# Nanobody substitutions against a Pleurotus Roadblock/LAMTOR2 domain-containing protein

The target is a Roadblock/LAMTOR2 domain-containing protein from Pleurotus, possibly a single domain of it.

Target sequence: MSTPEIDHTLSLLSSHRTVLGYVVLSRGHPHGIVRQSGVIFDGEHGRKYAIAIGKIMESVQSSLEDLSDDPNGGDEVRFLRIRTKRHEIMVSPDDKYLLAVLHDPAS

Starting nanobody, numbered sequentially: QLQLVESGGGLVQAGGSMRLSCAASGSIINYLMGWHRQAPGKQRELVAAIVFVFTNYDDSVKGRFTISRDNTKNTVYLQMNSLKVEDTAVYYCARPVGLFSGDYYWGQGTQVTVSS

Computed backbone of the complex, before any changes:
Amino acid sequence: MSTPEIDHTLSLLSSHRTVLGYVVLSRGHPHGIVRQSGVIFDGEHGRKYAIAIGKIMESVQSSLEDLSDDPNGGDEVRFLRIRTKRHEIMVSPDDKYLLAVLHDPAS
Amino acid sequence: QLQLVESGGGLVQAGGSMRLSCAASGSIINYLMGWHRQAPGKQRELVAAIVFVFTNYDDSVKGRFTISRDNTKNTVYLQMNSLKVEDTAVYYCARPVGLFSGDYYWGQGTQVTVSS
């Protein structure tokens, strides 16, 4: 997967020193890792972390759909931001893929 | 179809400031949003881009221009300070059709003219 638009996005992210890493996941079952960068996503632990992010996104979407009373369908997650003690995870879904970015939101 | 409408352009004296707005008819939060410009006789060039909280600028505008956005209003802004005659151009807002698409939605453009 090397479309011009994703390459521009990943290049912009890589130009920022506070970005710890990113991962692109397929939205199918199971989630597949399509692209990754950063030590945090290396190895078996990194793989599990990436898949966990996908599961978190799926769970949030499913929960919002379960709460919907809208006869035209449930709400759609457009952006997910999780701030932890150490860093921030930002997840951006698309039709086929999820982009997740870990960065240090230093003041 | 996503609609993008730029506004805020006009005539300004060199050294002045101007703020452009780009109103989108749909969500922009997921996308790399860009301001481009095209001066007479030149190719359209990317001036500023924003994705999530990260921004990037062409070297010619660093320190003078600031891109920002309001995701609740689906609007992207370009604050232009210390304007130079060389900044005279039609300014365009762009959003990719999808995160992985090579195609873009473009606005109609707004003219910025900087007089000496």

All structures and outcomes here are computed predictions, and none has been checked by experiment.

## Trial 1: p.Asn30Tyr and p.Val51Gln

Together, p.Asn30Tyr in CDR1 and p.Val51Gln in CDR2 leave predicted stability about level with the starting design, which remains the reference. Tyr30 trades hydrogen bonds to the target's Arg78 and Pro93 backbone for packing against its Phe79. Gln51 still meets target Leu12 and replaces packing against Thr9 with a hydrogen bond, so gains may offset losses.

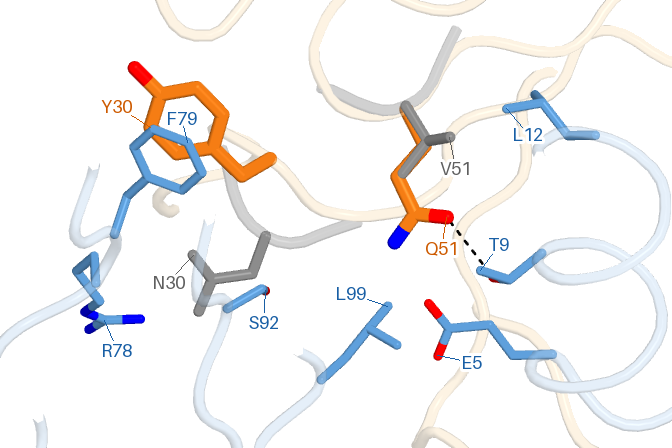
Substitutions p.Asn30Tyr and p.Val51Gln, old side chains gray and new orange, with target Thr9, Leu12, Arg78 and Phe79 in blue. Each close-up shows one of several predicted models, with close polar atoms joined by dashes; the text counts only contacts that most of the models share.

## Trial 2: p.Thr55Ala and p.Ser101Gly

Pairing p.Thr55Ala in CDR2 with p.Ser101Gly in CDR3 is predicted to be neutral, and neither is kept. Binder residue 55 hydrogen-bonds to target His16 through its backbone, which alanine preserves. Ser101 only grazes the target, as does glycine.

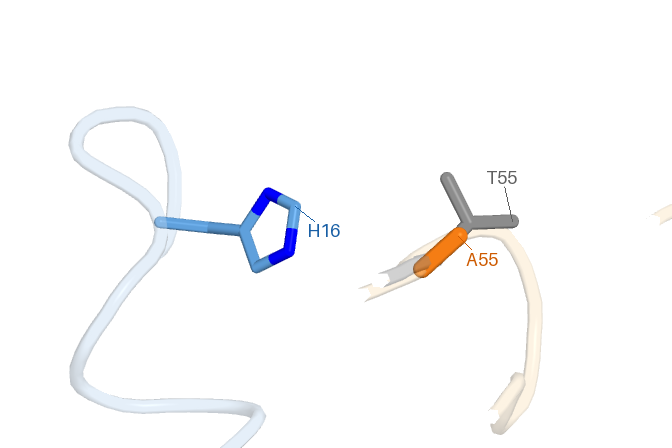
Substitution p.Thr55Ala beside target His16.

## Trial 3: p.Val51Asp

In CDR2, p.Val51Asp is predicted to destabilize the complex severely and is dropped. Valine rests against the target's helical Thr9 and Leu12, while the variant cannot be placed reliably. Since glutamine is tolerated in trial 1, the likely problem is burying a charge.

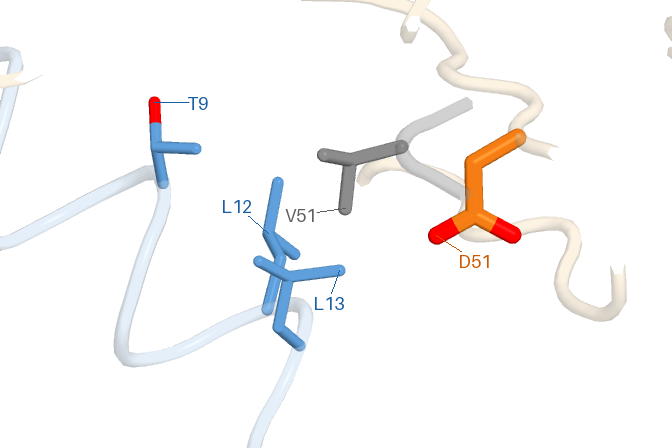
Substitution p.Val51Asp with target Thr9, Leu12 and Leu13.

## Trial 4: p.Phe52Val

Predicted destabilization also rules out p.Phe52Val in CDR2. Valine still reaches target Phe79 and Met90 but loses the strand residues Ser92, Leu99 and Val101, suggesting that this mostly nonpolar surface needs a large side chain.

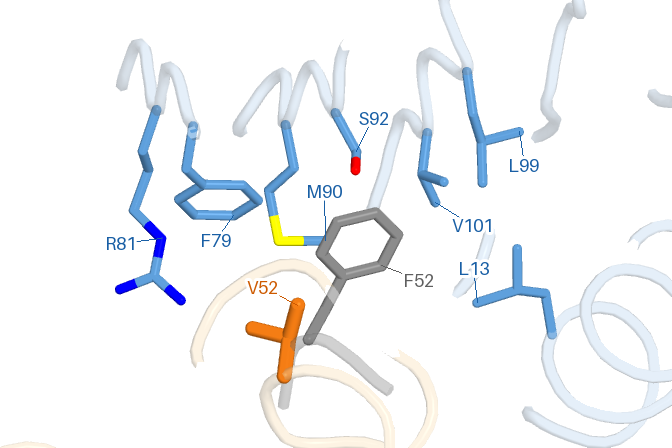
Substitution p.Phe52Val with target Phe79, Met90, Ser92, Leu99 and Val101.

## Trial 5: p.Ile29Ser

Predicted stability hardly moves with p.Ile29Ser in CDR1, so the reference stands. Serine gives up isoleucine's packing against target Arg78 and Phe79. Binder Tyr31 may compensate by engaging target Ser92, Asp94 and Leu99.

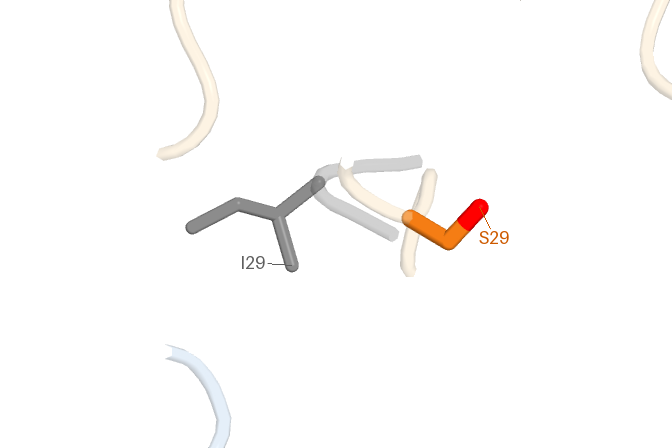
Substitution p.Ile29Ser, with the old binder overlaid on the new pose and no target residue near enough to draw.

## Trial 6: p.Gly102His and p.Asp103Phe

The CDR3 pair p.Gly102His and p.Asp103Phe is predicted to stabilize the complex and enters the reference. Gly102 only brushes target Pro4, and neither Asp103 nor the new residues hold a lasting contact, so direct interactions do not explain the gain. Elsewhere, binder Phe52 gains target Leu13 and binder Phe100 gains target Leu10 and Leu99, while other contacts lapse. Neither substitution can be credited alone.

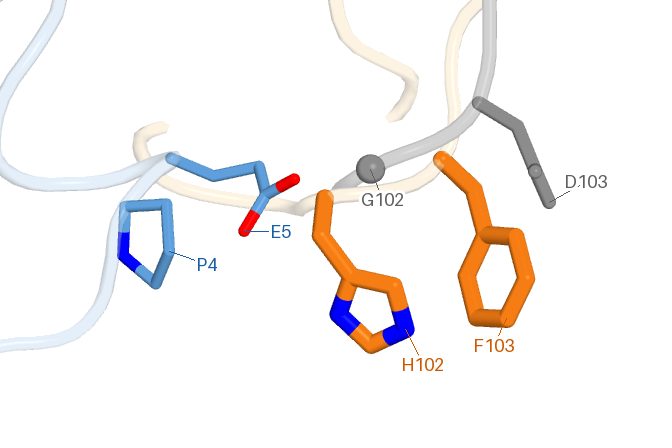
Substitutions p.Gly102His and p.Asp103Phe with target Pro4 and Glu5.

## Trial 7: p.Phe52Tyr and p.Phe100Asp

Combining p.Phe52Tyr in CDR2 with p.Phe100Asp in CDR3 is predicted to destabilize the complex greatly; both are discarded. No dependable pose emerges. In the reference, Phe52 covers the surface around target Met90, and Phe100 lies against target residues including Val24 and Tyr97. Burying a hydroxyl or a carboxylate there could be costly, but their effects cannot be separated.

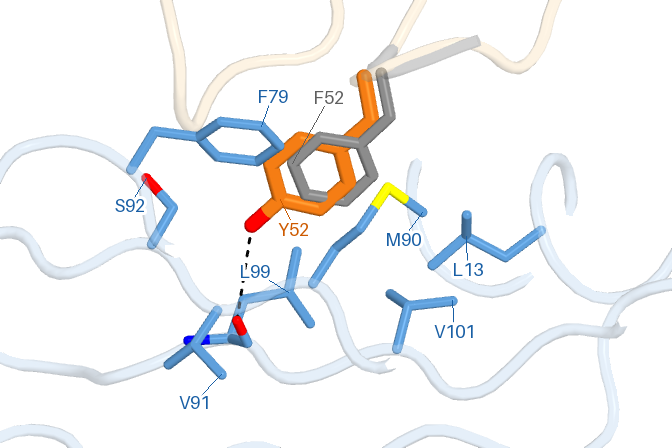
Substitution p.Phe52Tyr with target Leu13, Phe79, Met90 and Leu99.

## Trial 8: p.Asn30Asp and p.Phe54Met

A large predicted destabilization follows p.Asn30Asp in CDR1 and p.Phe54Met in CDR2, leaving the reference unchanged. The variant's pose is uncertain. Aspartate cannot donate asparagine's hydrogen bond to the target's Pro93 backbone, and methionine may poorly replace a ring seated among target Leu13, His16, Val19, Met90 and His103. Either could be responsible.

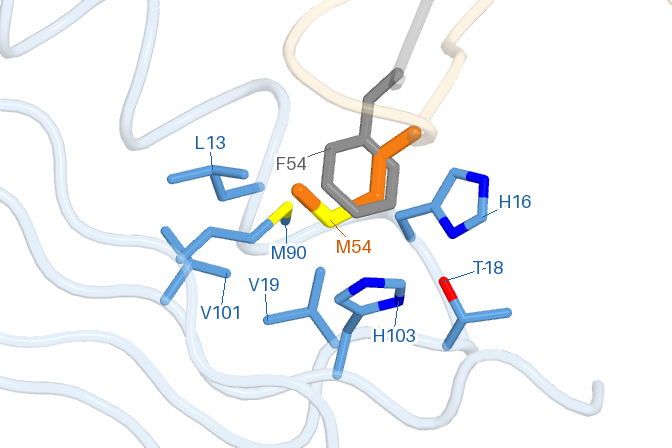
Substitution p.Phe54Met with target Leu13, His16, Val19, Met90 and His103.

## Trial 9: p.Leu99Tyr

In CDR3, p.Leu99Tyr is predicted to stabilize the complex and is carried forward. Leucine engages only target Asp94. Tyrosine keeps that interaction, packs against target Ile6, Tyr97 and Leu99, and hydrogen-bonds to the side chain and backbone of target Ser92. Its own backbone also pairs with that of target Ile6. A ring tipped with a hydroxyl appears to suit this partly polar site.

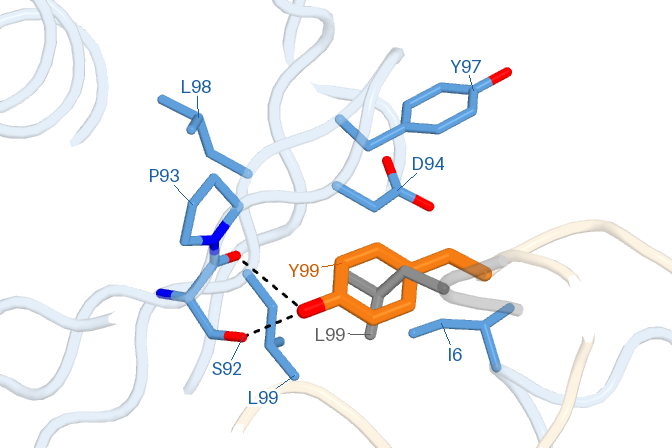
Substitution p.Leu99Tyr with target Ile6, Ser92, Asp94, Tyr97 and Leu99.

## Trial 10: p.Gly98Ser

The neighbouring p.Gly98Ser is predicted to destabilize the complex sharply and is set aside. Both residues only skim the target near Asp94, but binder Tyr99 loses its backbone bond to target Ile6. Serine may disturb a loop shape that flexible glycine allows, although the contacts do not explain so large an effect.

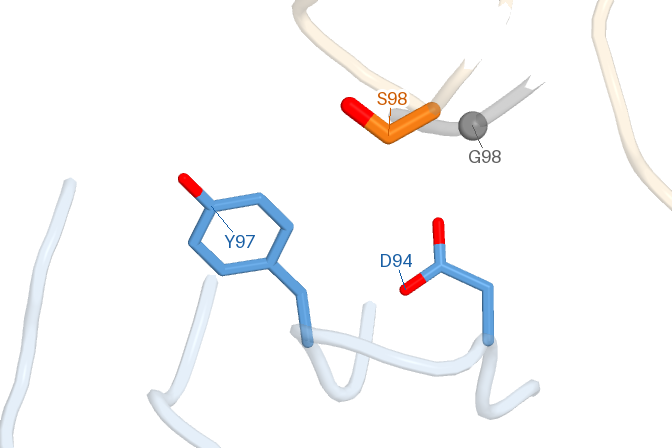
Substitution p.Gly98Ser with target Asp94 and Tyr97.

## Trial 11: p.Tyr99Ile

With p.Tyr99Ile in CDR3, the complex is predicted to be destabilized, so tyrosine stays. Like leucine, isoleucine engages only target Asp94. It lacks the ring's reach and the hydroxyl that can bond to target Ser92, which probably accounts for the loss.

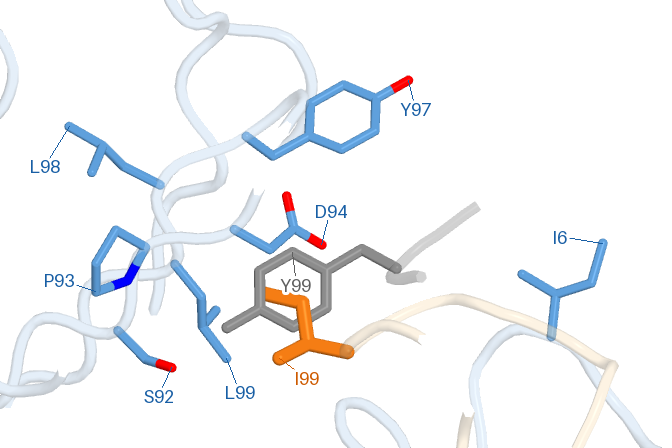
Substitution p.Tyr99Ile with target Ile6, Ser92, Asp94 and Tyr97.

## Trial 12: p.Phe100Leu

The CDR3 substitution p.Phe100Leu makes little difference to predicted stability and is not adopted. Leucine retains target Val24 and Tyr97 and adds Arg35, while losing Pro4, Ile6 and Val34. A smaller hydrophobic side chain seems sufficient here.

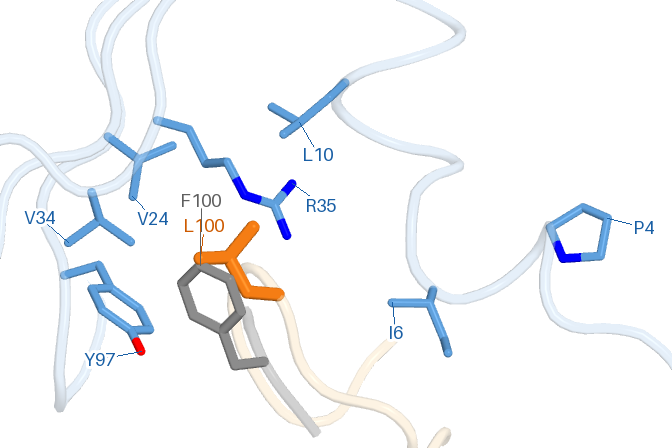
Substitution p.Phe100Leu with target Ile6, Val24, Arg35 and Tyr97.

## Trial 13: p.Val53Glu

Introducing p.Val53Glu in CDR2 is predicted to stabilize the complex, giving a new reference. Valine scarcely reaches target Arg81 and His103, whereas the longer, negatively charged glutamate forms a salt bridge with Arg81. That attraction apparently outweighs repulsion from nearby target Glu88.

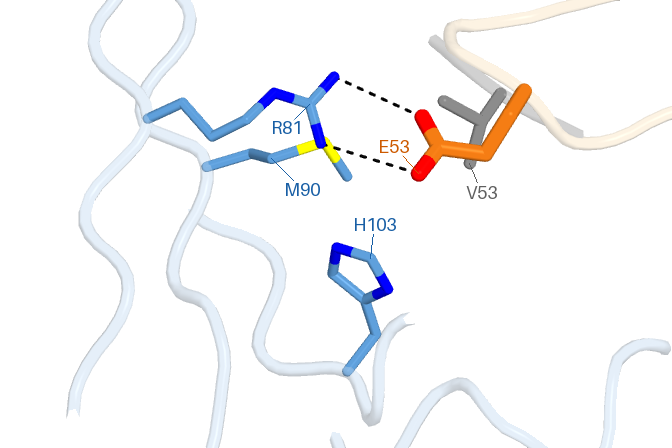
Substitution p.Val53Glu with target Arg81, Met90 and His103.

## Trial 14: p.Gly98Ser

On the reference carrying Glu53, p.Gly98Ser is predicted to be roughly neutral, and glycine is retained. The pose shifts: where glycine grazes target Asp94, serine leans on target Tyr97, and binder Asn30 exchanges its hydrogen bonds for packing against target Phe79. The contrast with trial 10 suggests that serine's cost depends on the surrounding sequence and pose.

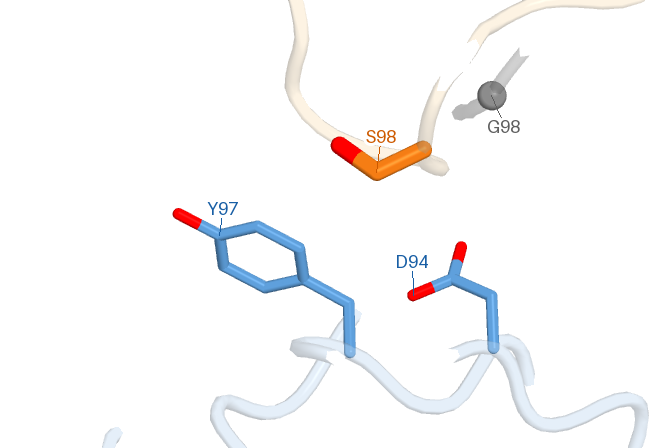
Substitution p.Gly98Ser beside target Asp94 and Tyr97.

## Trial 15: p.Ile50Leu

In CDR2, p.Ile50Leu is predicted to destabilize the complex and is rejected. Isoleucine's faint contact with target Leu12 disappears, and binder Val51 loses its packing there too. The branching of Ile50 may help position its neighbours.

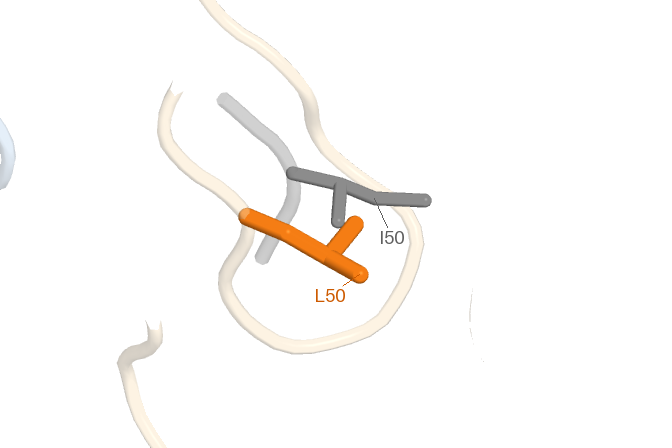
Substitution p.Ile50Leu, with no target residue close enough to show.

## Trial 16: p.Glu53Ala and p.Gly98Pro

Strong destabilization is predicted for p.Glu53Ala in CDR2 with p.Gly98Pro in CDR3, so the reference holds. Alanine removes the salt bridge to target Arg81. Proline gains contacts with target Val24, Arg35 and Tyr97, but the pose moves and binder Asn30 loses its hydrogen bonds. The missing charge, a stiffer loop or both may be responsible.

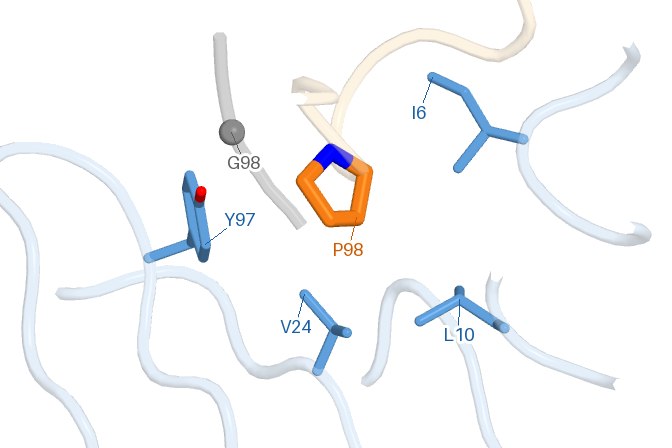
Substitution p.Gly98Pro with target Ile6, Leu10, Val24 and Tyr97, the old binder overlaid on the new pose.

## Trial 17: p.Tyr99Ile

Repeated with Glu53 present, p.Tyr99Ile is predicted to destabilize the complex severely and is not kept. Isoleucine again holds only target Asp94, losing the hydrogen bonds to Ser92 and Ile6 and tyrosine's wider packing. The contacts do not clearly explain why the penalty exceeds that in trial 11.

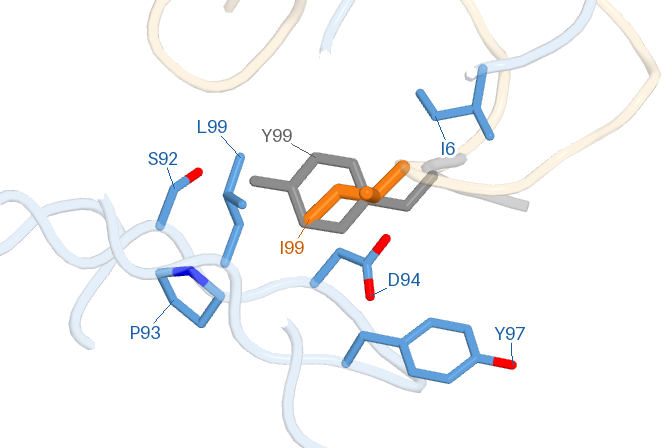
Substitution p.Tyr99Ile with target Ile6, Ser92, Pro93, Asp94 and Leu99.

## The resulting design

The best design is the reference from trial 13, carrying p.Val53Glu, p.Leu99Tyr, p.Gly102His and p.Asp103Phe. Together these are predicted to stabilize the complex greatly relative to the start, with moderate confidence in the modelled interface.

Final sequence: QLQLVESGGGLVQAGGSMRLSCAASGSIINYLMGWHRQAPGKQRELVAAIVFEFTNYDDSVKGRFTISRDNTKNTVYLQMNSLKVEDTAVYYCARPVGYFSHFYYWGQGTQVTVSS

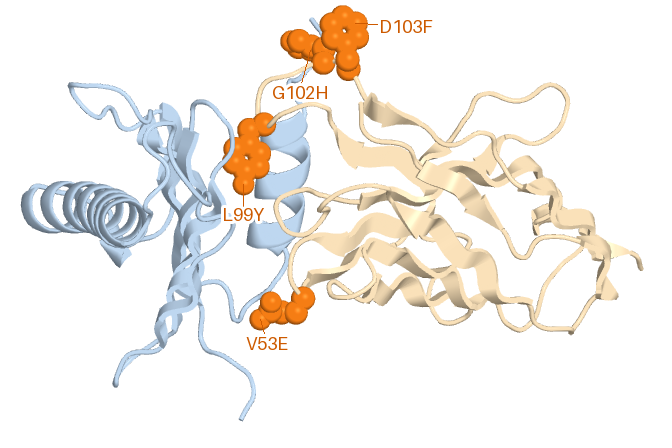
The whole final complex, target pale blue and binder pale orange, with side chains that differ from the start as orange spheres.

## What this target wants from a binder

In CDR2, the predictions favor a large hydrophobic residue at position 52, over target Phe79 and Met90, and glutamate at 53, facing target Arg81. Binder Phe54 covers the adjoining patch around target Leu13 and Val19, though it is never changed alone. Isoleucine is preferred to leucine at binder position 50, and an uncharged residue suits 51.

In CDR3, they favor tyrosine at 99, combining aromatic packing with hydrogen bonds to target Ser92, and phenylalanine or leucine at 100, against target Val24 and Tyr97. Binder His102 and Phe103 are favored as a pair, with His102 reaching target Ser2, Thr3 and Pro4 in the final model. Binder positions 29, 55 and 101 appear more forgiving.

The predictions argue against aspartate at binder position 51, shrinking 52 to valine, and aliphatic residues at 99. Replacing Gly98 is risky, and aspartate at 30 or 100 is suspect, though seen only in paired substitutions. Negative charge appears to help where a positive target residue can meet it, and to hurt where it displaces nonpolar packing.